Interviewer: The target is bacterial small ribosomal subunit protein uS10: MATQKIRIRLKAYDSKLLDQSAGEIVETAKRTGAKVAGPIPLPTRINKFTVLRSPHVDKKSREQFEIRTHKRLLDILEPTQQTLDALMKLDLSAGVDVEIKS

The starting nanobody, numbered sequentially along its chain, is: EVQLVESGGGLVQTGGSLRLSCTASGSISIFDLMGWYRQVPGTQYELVAGILSSGSALYEDSVKGRFTISRDNAKNTLYLQMNSLKPEDTGMYYCAGREGRPLKISWGQGTQVTVSS

This is the structural model for those sequences.
Amino acid sequence: MATQKIRIRLKAYDSKLLDQSAGEIVETAKRTGAKVAGPIPLPTRINKFTVLRSPHVDKKSREQFEIRTHKRLLDILEPTQQTLDALMKLDLSAGVDVEIKS
Amino acid sequence: EVQLVESGGGLVQTGGSLRLSCTASGSISIFDLMGWYRQVPGTQYELVAGILSSGSALYEDSVKGRFTISRDNAKNTLYLQMNSLKPEDTGMYYCAGREGRPLKISWGQGTQVTVSS
């Protein structure tokens, strides 16, 4: 009995888009006869940076911005050949990064 | 952009064997999923065999036990060993690789396999 698992990591700046994309993958996997564990949120990555508002440096002219990278993890259990075909052709919204691990 | 080129197709008798090769212009380690597709005349493309970066493989039911997919990252080559070939295996065979960053599928141009009775 083959007990294969496909691990999928999703990343996006937009958490709503990320959750929609994760749901799309879950539904697709279930349609191909696989089982799914997750999606599970992973820690959000926060990157901070500072931008000056004027060409002359001034403490009060500084602005601080942050970019949040949201992450989800899901496992496809008992994948089928149809599951691999669907993953090969997977087309998600722009702004969602998909990494397929095994 | 990585390009994929298939080779090893040809004409073979029923019961014979062929080994298909898919050579990449760059590292195949960028692909988290690779596979062989075929288009049998009058049908849609179908995934014959797929392989994960771990080396785990899944096969279409009609080829299980006869076909073996493998990848050699050092040679940047994907293989399909086809044994006990049948006339219904006749078709154009395509190599495909999937990247996740950016999300992109690369296809080869195909190699013809013809199995005569």
């Amino acid at each position: 009995m083959a007990t294969q698992k496909i691990r999928i990591r999703l990343k996006a700046y937009d958490s709503k888009l990320l959750d929609q994309s994760a749901g799309e993958i879950v539904e697709t996997a279930k349609r191909t006869g696989a089982k799914v564990a997750g999606p599970i949120p992973l820690p959000t990555r926060i990157n901070k940076f500072t931008v000056l508002r004027s060409p002359h440096v001034d403490k009060k002219s500084r602005e601080q911005f942050e970019i949040r990278t949201h992450k989800r993890l899901l496992d496809i259990l008992e994948p089928t050949q149809q599951t691999l075909d669907a993953l090969m052709k997977l087309d998600l919204s722009a702004g969602v990064d998909v990494e397929i691990k095994s | 952009e990585v390009q994929l080129v298939e080779s090893g197709g040809g004409l073979v008798q029923t019961g014979g064997s062929l080994r298909l090769s898919c050579t990449a212009s760059g590292s195949i380690s960028i692909f988290d999923l690779m596979g062989w597709y075929r288009q049998v005349p009058g049908t849609q493309y179908e995934l014959v065999a797929g392989i994960l970066s771990s080396g785990s493989a899944l096969y279409e039911d009609s080829v299980k036990g006869r076909f073996t997919i493998s990848r050699d990252n050092a040679k940047n080559t994907l293989y399909l060993q086809m044994n006990s070939l049948k006339p219904e295996d006749t078709g154009m065979y395509y190599c495909a690789g999937r990247e996740g960053r950016p999300l992109k599928i690369s296809w080869g141009q195909g190699t013809q396999v013809t199995v005569s009775s």

Designer: Every structure and binding outcome here is computed, not measured.

Interviewer: In the binder's CDR3, R101 forms a salt bridge with target E99. Would an R101A variant beat the starting design?

Designer: Probably not; they're predicted to be even. Alanine rests against target D97 instead, so the salt bridge seems dispensable. R101 stays.

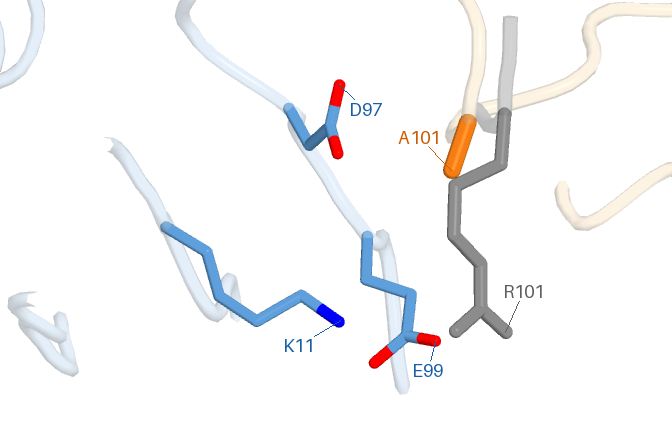
R101A near target D97 and E99, with the old side chain gray, the new one orange and target residues blue. In every panel, a dashed line is a polar contact in that particular model; the discussion ignores those that don't recur across predictions.

Interviewer: Binder D32 lies against target I100 and hydrogen-bonds to its backbone, while binder G35 and I105 graze target M88. Is D32L/G35M/I105M favourable or unfavourable?

Designer: Strongly unfavourable, as modelled. No reliable complex emerges. Leucine's side chain cannot hydrogen-bond, and methionine may crowd the glycine site, but these effects can't be separated.

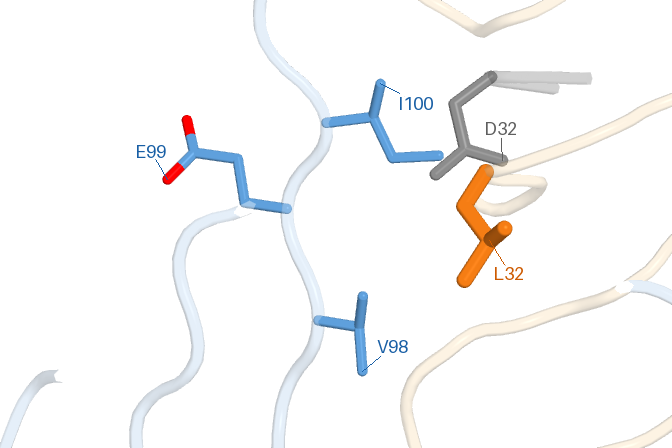
D32L beside target V98, E99 and I100.

Interviewer: Binder R98 leans on target M88 and I100. Is the binder improved by R98K?

Designer: It appears so in the prediction. Lysine keeps the M88 contact and hydrogen-bonds to the target backbone at M88 and L90, while binder L103 settles against target L90, L92 and V98. The slimmer side chain may let CDR3 sit closer. This becomes the best design so far.

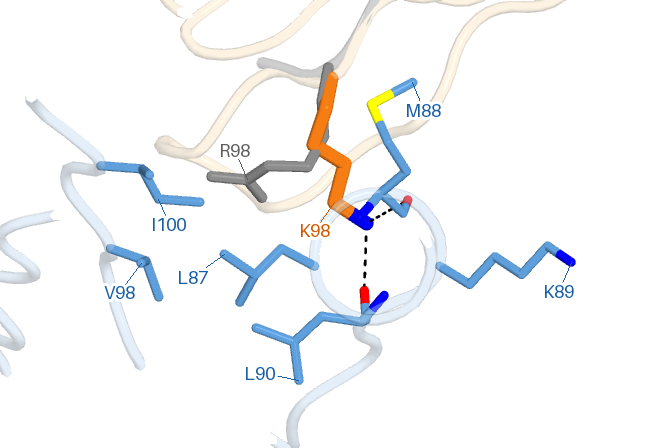
R98K among target M88, L90 and I100.

Interviewer: Binder L58 contacts target Q4, P79 and L84; binder M34 and Y59 only brush target M88 and Q81, respectively. Would M34D/L58Q/Y59N beat the best design so far?

Designer: Probably not; it's predicted to fall far short, with no dependable docking. Position 34 usually points into a nanobody's core, so aspartate could disturb the fold, though any of the three might contribute.

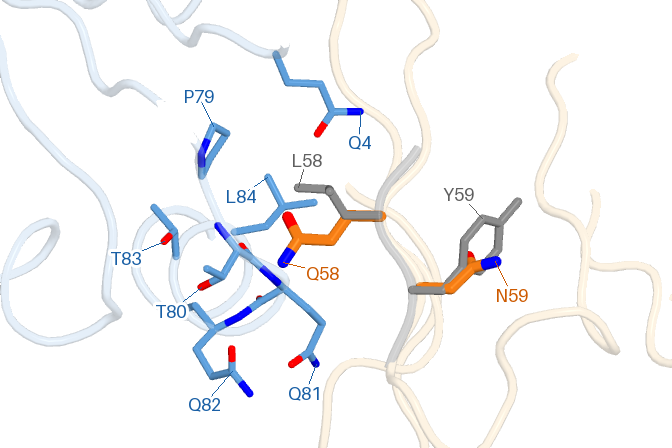
L58Q and Y59N overlaid on the earlier pose, near target P79, Q81 and L84.

Interviewer: In CDR1, binder L33 nestles among target L84, L87, M88 and I100. How does L33F rate?

Designer: Very unfavourable for predicted binding; the model cannot place the binder with confidence. Phenylalanine is hydrophobic too, so the likely problem is a rigid ring too large for this pocket.

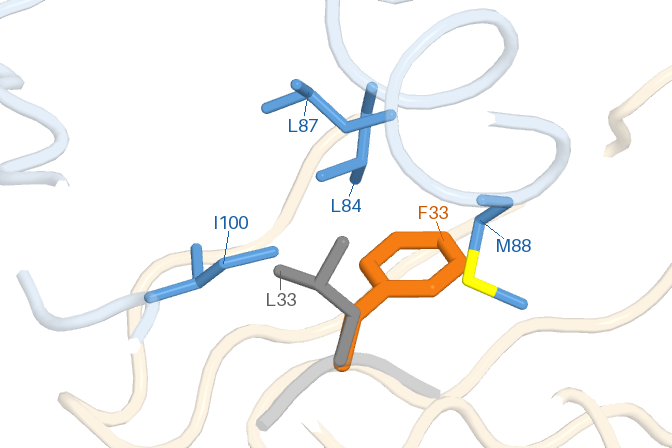
L33F overlaid on the earlier pose, among target L84, L87, M88 and I100.

Interviewer: In CDR2, binder S54 touches and hydrogen-bonds to the target's terminal S102. Does S54D improve things?

Designer: It appears so computationally. Aspartate keeps a hydrogen bond to S102, although binder A57 loses its bond to target Q4. Binder S56 now bonds to S102 too, and target K101 gains a salt bridge with binder D32 and a hydrogen bond with binder S53. That reorganised polar network probably explains the gain. S54D is carried forward.

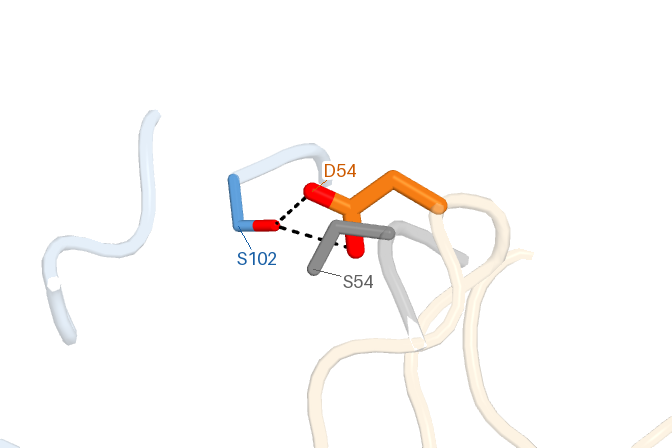
S54D beside target S102.

Interviewer: Binder D32 now engages target I100 and K101, binder S56 bonds to target S102, and binder L103 covers target L90, L92 and V98. Would D32Q/S56A/L103Y beat the best design so far?

Designer: Most likely, yes, according to the model. Glutamine gives up the salt bridge but keeps the I100 backbone bond and lies along target V98 to I100. Alanine loses the S102 bond. Tyrosine retains leucine's contacts, reaches I100 and hydrogen-bonds to the backbone of target L87. Broader coverage may outweigh the lost polar links, but no single mutation can take credit. All three are kept.

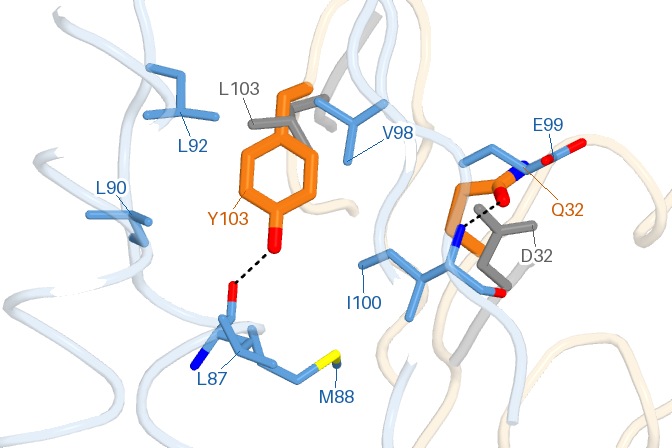
L103Y and D32Q with target L87, L90, L92, V98 and I100.

Interviewer: Binder L33 and Y103 both contact the hydrophobic surface around target I100, and binder Y59 skims target Q81. Is L33E/Y59K/Y103T favourable or unfavourable?

Designer: Heavily unfavourable in the prediction, which finds no convincing arrangement. Plausibly, glutamate buries a charge among nonpolar residues and threonine covers too little surface.

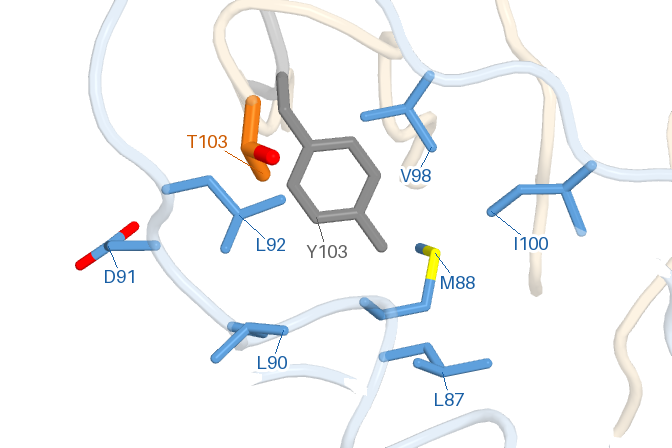
Y103T overlaid on the earlier pose, near target L87, L90, L92 and V98.

Interviewer: Binder G50 just reaches target L84, binder D54 bonds to target S102, and binder L58 rests on target P79, T80 and L84. Is G50K/D54T/L58V an improvement?

Designer: It appears not; predicted binding worsens sharply and the placement becomes uncertain. There may be no room for lysine where glycine was, though that mutation isn't isolated.

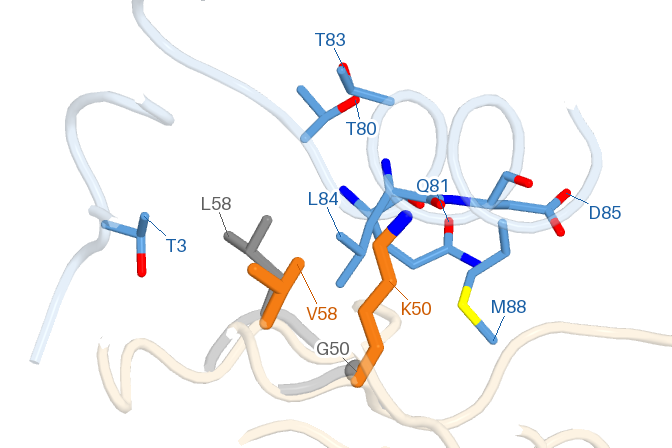
L58V and G50K overlaid on the earlier pose, near target T80, L84 and M88.

Interviewer: Binder G100 pairs backbone to backbone with target V98, binder R101 touches target D97, and L58 sits as before. Would L58V/G100M/R101Y come out ahead?

Designer: Probably not; it's expected to fall short. Valine trades target P79 for Q81, methionine touches target I100 but loses the backbone pairing, and tyrosine finds no steady partner. Glycine's flexibility may be what permits that pairing. Since this complex still forms in the model, L58V alone probably doesn't explain the previous collapse.

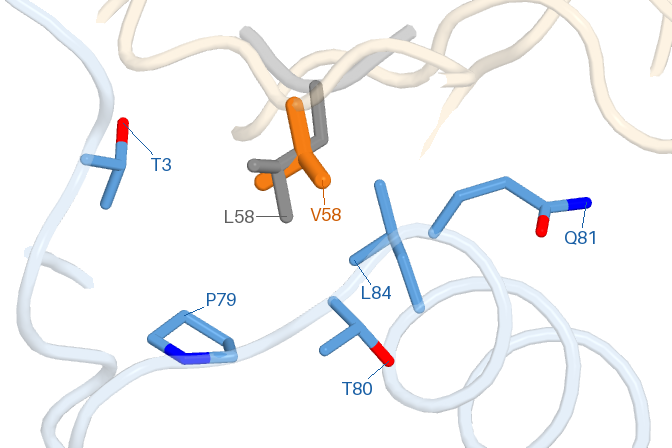
L58V near target P79, T80, Q81 and L84.

Interviewer: Binder L33 fills its pocket, D54 holds target S102, and Y103 bonds to target L87. What's the verdict on L33Y/D54Y/Y103F?

Designer: Markedly unfavourable, as computed, with no trustworthy binding mode. A ring at binder position 33 again seems the likely trouble, although the other mutations also remove hydrogen-bonding groups.

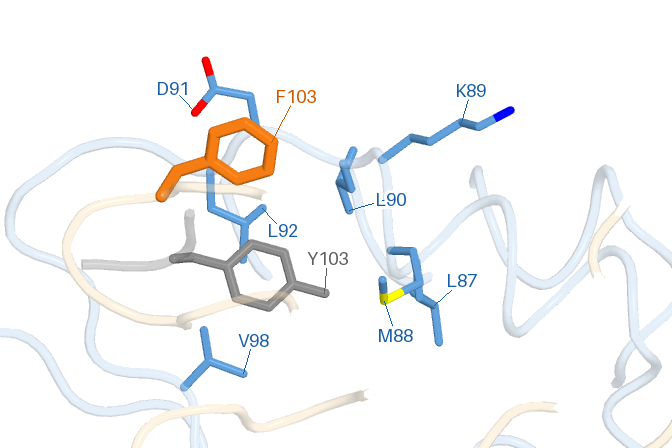
Y103F near target L87, L90, L92 and V98.

Interviewer: Does the binder gain from L58I alone, replacing the leucine against target P79, T80 and L84?

Designer: It appears not; predicted binding hardly moves. Isoleucine keeps P79 and L84 and swaps T80 for target T3 and Q81, suggesting either hydrophobic shape will do. Leucine stays.

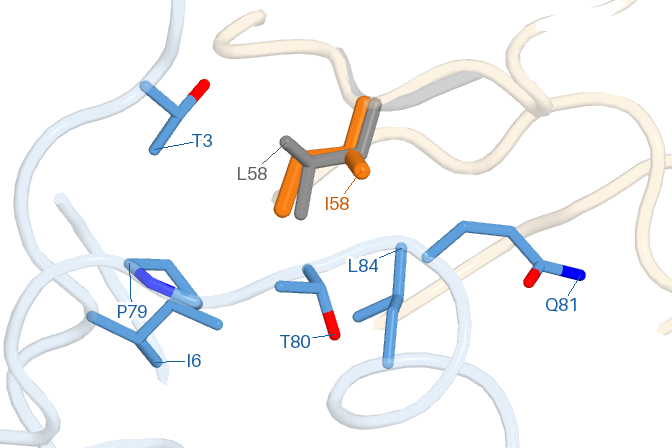
L58I near target T3, P79, Q81 and L84.

Interviewer: Binder A57 has no steady target partner. Would A57L beat the best design so far?

Designer: Probably not; they're modelled as level. Its backbone bonds to target T3, and binder L52 and D54 gain contacts, but those additions don't explain an unchanged outcome. It isn't kept.

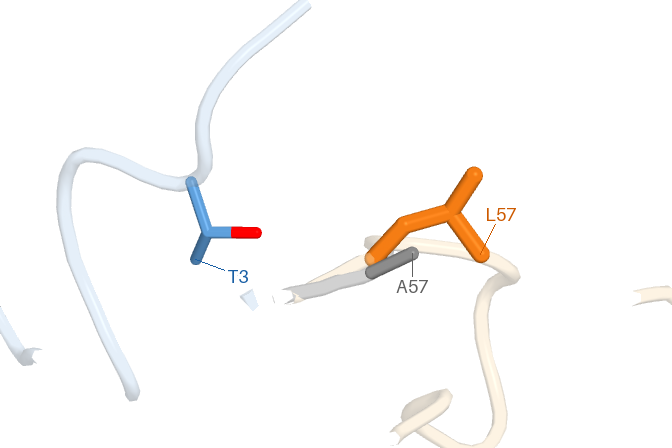
A57L beside target T3.

Interviewer: Binder I51 makes only glancing contact with target L84. Is I51E favourable or unfavourable?

Designer: Neither; it looks neutral in the model. Glutamate is just as marginal there, presumably because this side chain faces away from the target. Isoleucine remains.

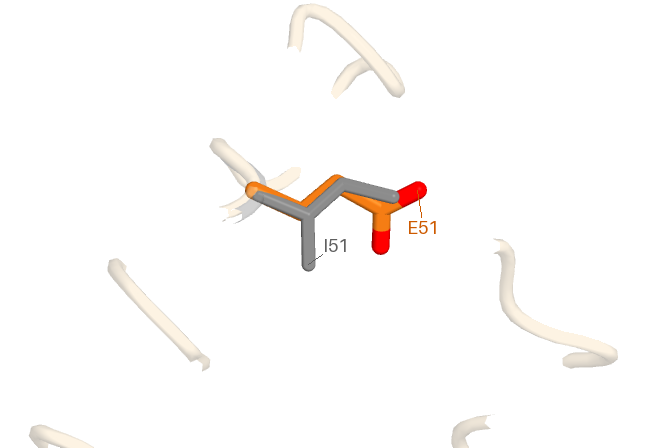
I51E, with no target residue close enough to draw.

Interviewer: Binder K98 touches target M88 and bonds to the backbone of M88 and L90. Is the binder improved by K98N?

Designer: It appears not; the prediction is about the same. Asparagine keeps only the M88 bond, while binder Y103 gains packing against target L87. A hydrogen-bond donor may matter more here than charge. Lysine stays.

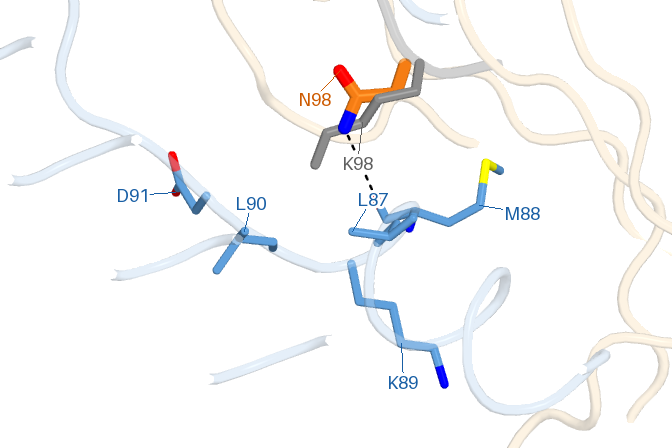
K98N near target M88 and L90.

Interviewer: Binder Q32 bonds to target I100, binder M34 grazes target M88, and binder L58 spans target P79, T80 and L84. Would Q32I/M34K/L58H do better?

Designer: Probably not; computed binding is weaker. Isoleucine loses the I100 bond, histidine retains only L84, and lysine remains peripheral. CDR2 also loosens around target S102, and binder R101 approaches the like-charged target K11. Together these probably outweigh new backbone bonds to target Q81.

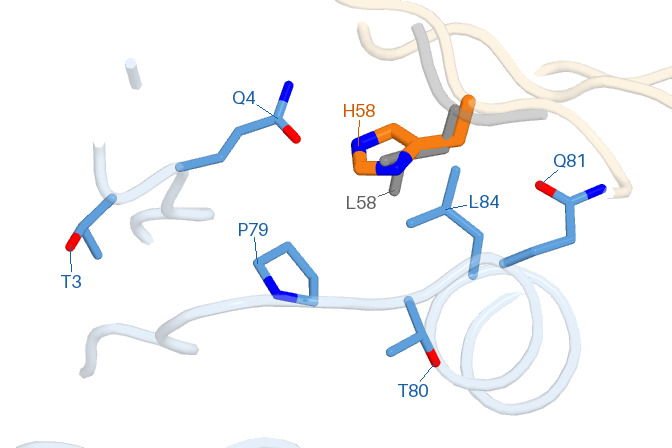
L58H near target P79, T80 and L84.

Interviewer: Binder S53 hydrogen-bonds to the backbone of target I100. How does S53Q rate?

Designer: It looks neutral for predicted binding. Glutamine scarcely meets I100, so the serine's bond seems optional. Serine is retained.

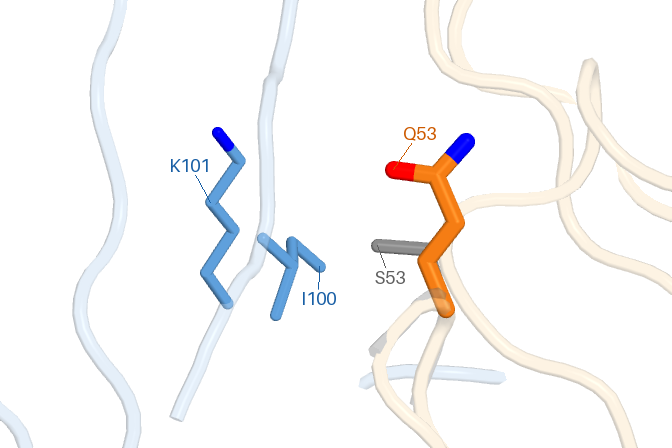
S53Q beside target I100 and K101.

Interviewer: Binder Y103 bonds to target L87 and covers target L90, L92, V98 and I100. Does Y103W improve the binder?

Designer: It appears not; modelled binding is similar. Tryptophan bonds to the backbone of L90 instead and covers much the same patch. Either ring apparently supplies both hydrophobic surface and a donor, and tyrosine stays.

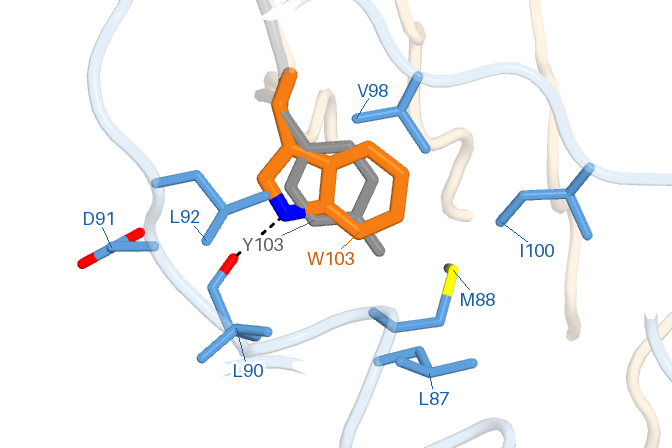
Y103W among target L90, L92, V98 and I100.

Interviewer: Which design is best overall?

Designer: D32Q/S54D/S56A/R98K/L103Y, predicted to bind far better than the start, with a confidently modelled interface: EVQLVESGGGLVQTGGSLRLSCTASGSISIFQLMGWYRQVPGTQYELVAGILSDGAALYEDSVKGRFTISRDNAKNTLYLQMNSLKPEDTGMYYCAGKEGRPYKISWGQGTQVTVSS

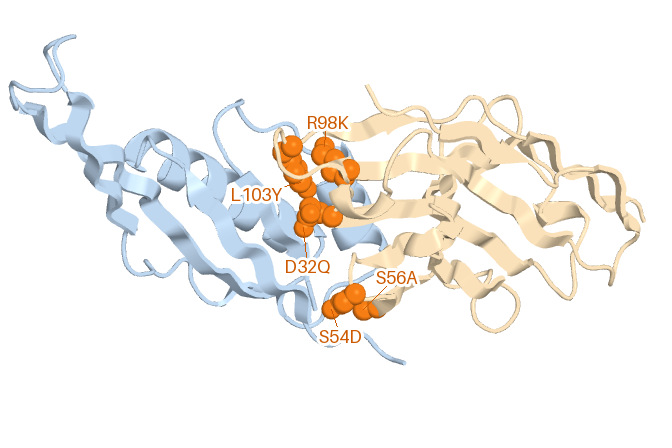
The final complex, target pale blue and binder pale orange, with side chains changed from the start as orange spheres.

Interviewer: What does this target want from a binder?

Designer: The predictions favor hydrophobic coverage between its L84–M88 helical stretch and its V98–I100 strand, bordered by hydrogen bonds to its backbone. On the binder, that means leucine at 33, leucine or isoleucine at 58, tyrosine or tryptophan at 103, and lysine or asparagine at 98. Polar Q32 and D54 hold the target's I100 and S102, and binder G100 pairs with target V98. The binder's framework residues Y37 and L47 contact target D85 and Q81, though neither is varied here.

Binder positions 51, 53, 57 and 101 look tolerant of the single mutations tried. The clearest thing to avoid is an aromatic ring at 33. Charge at 33 or 34 and longer side chains at glycines 35, 50 and 100 also look risky, though that evidence comes only from combined mutations.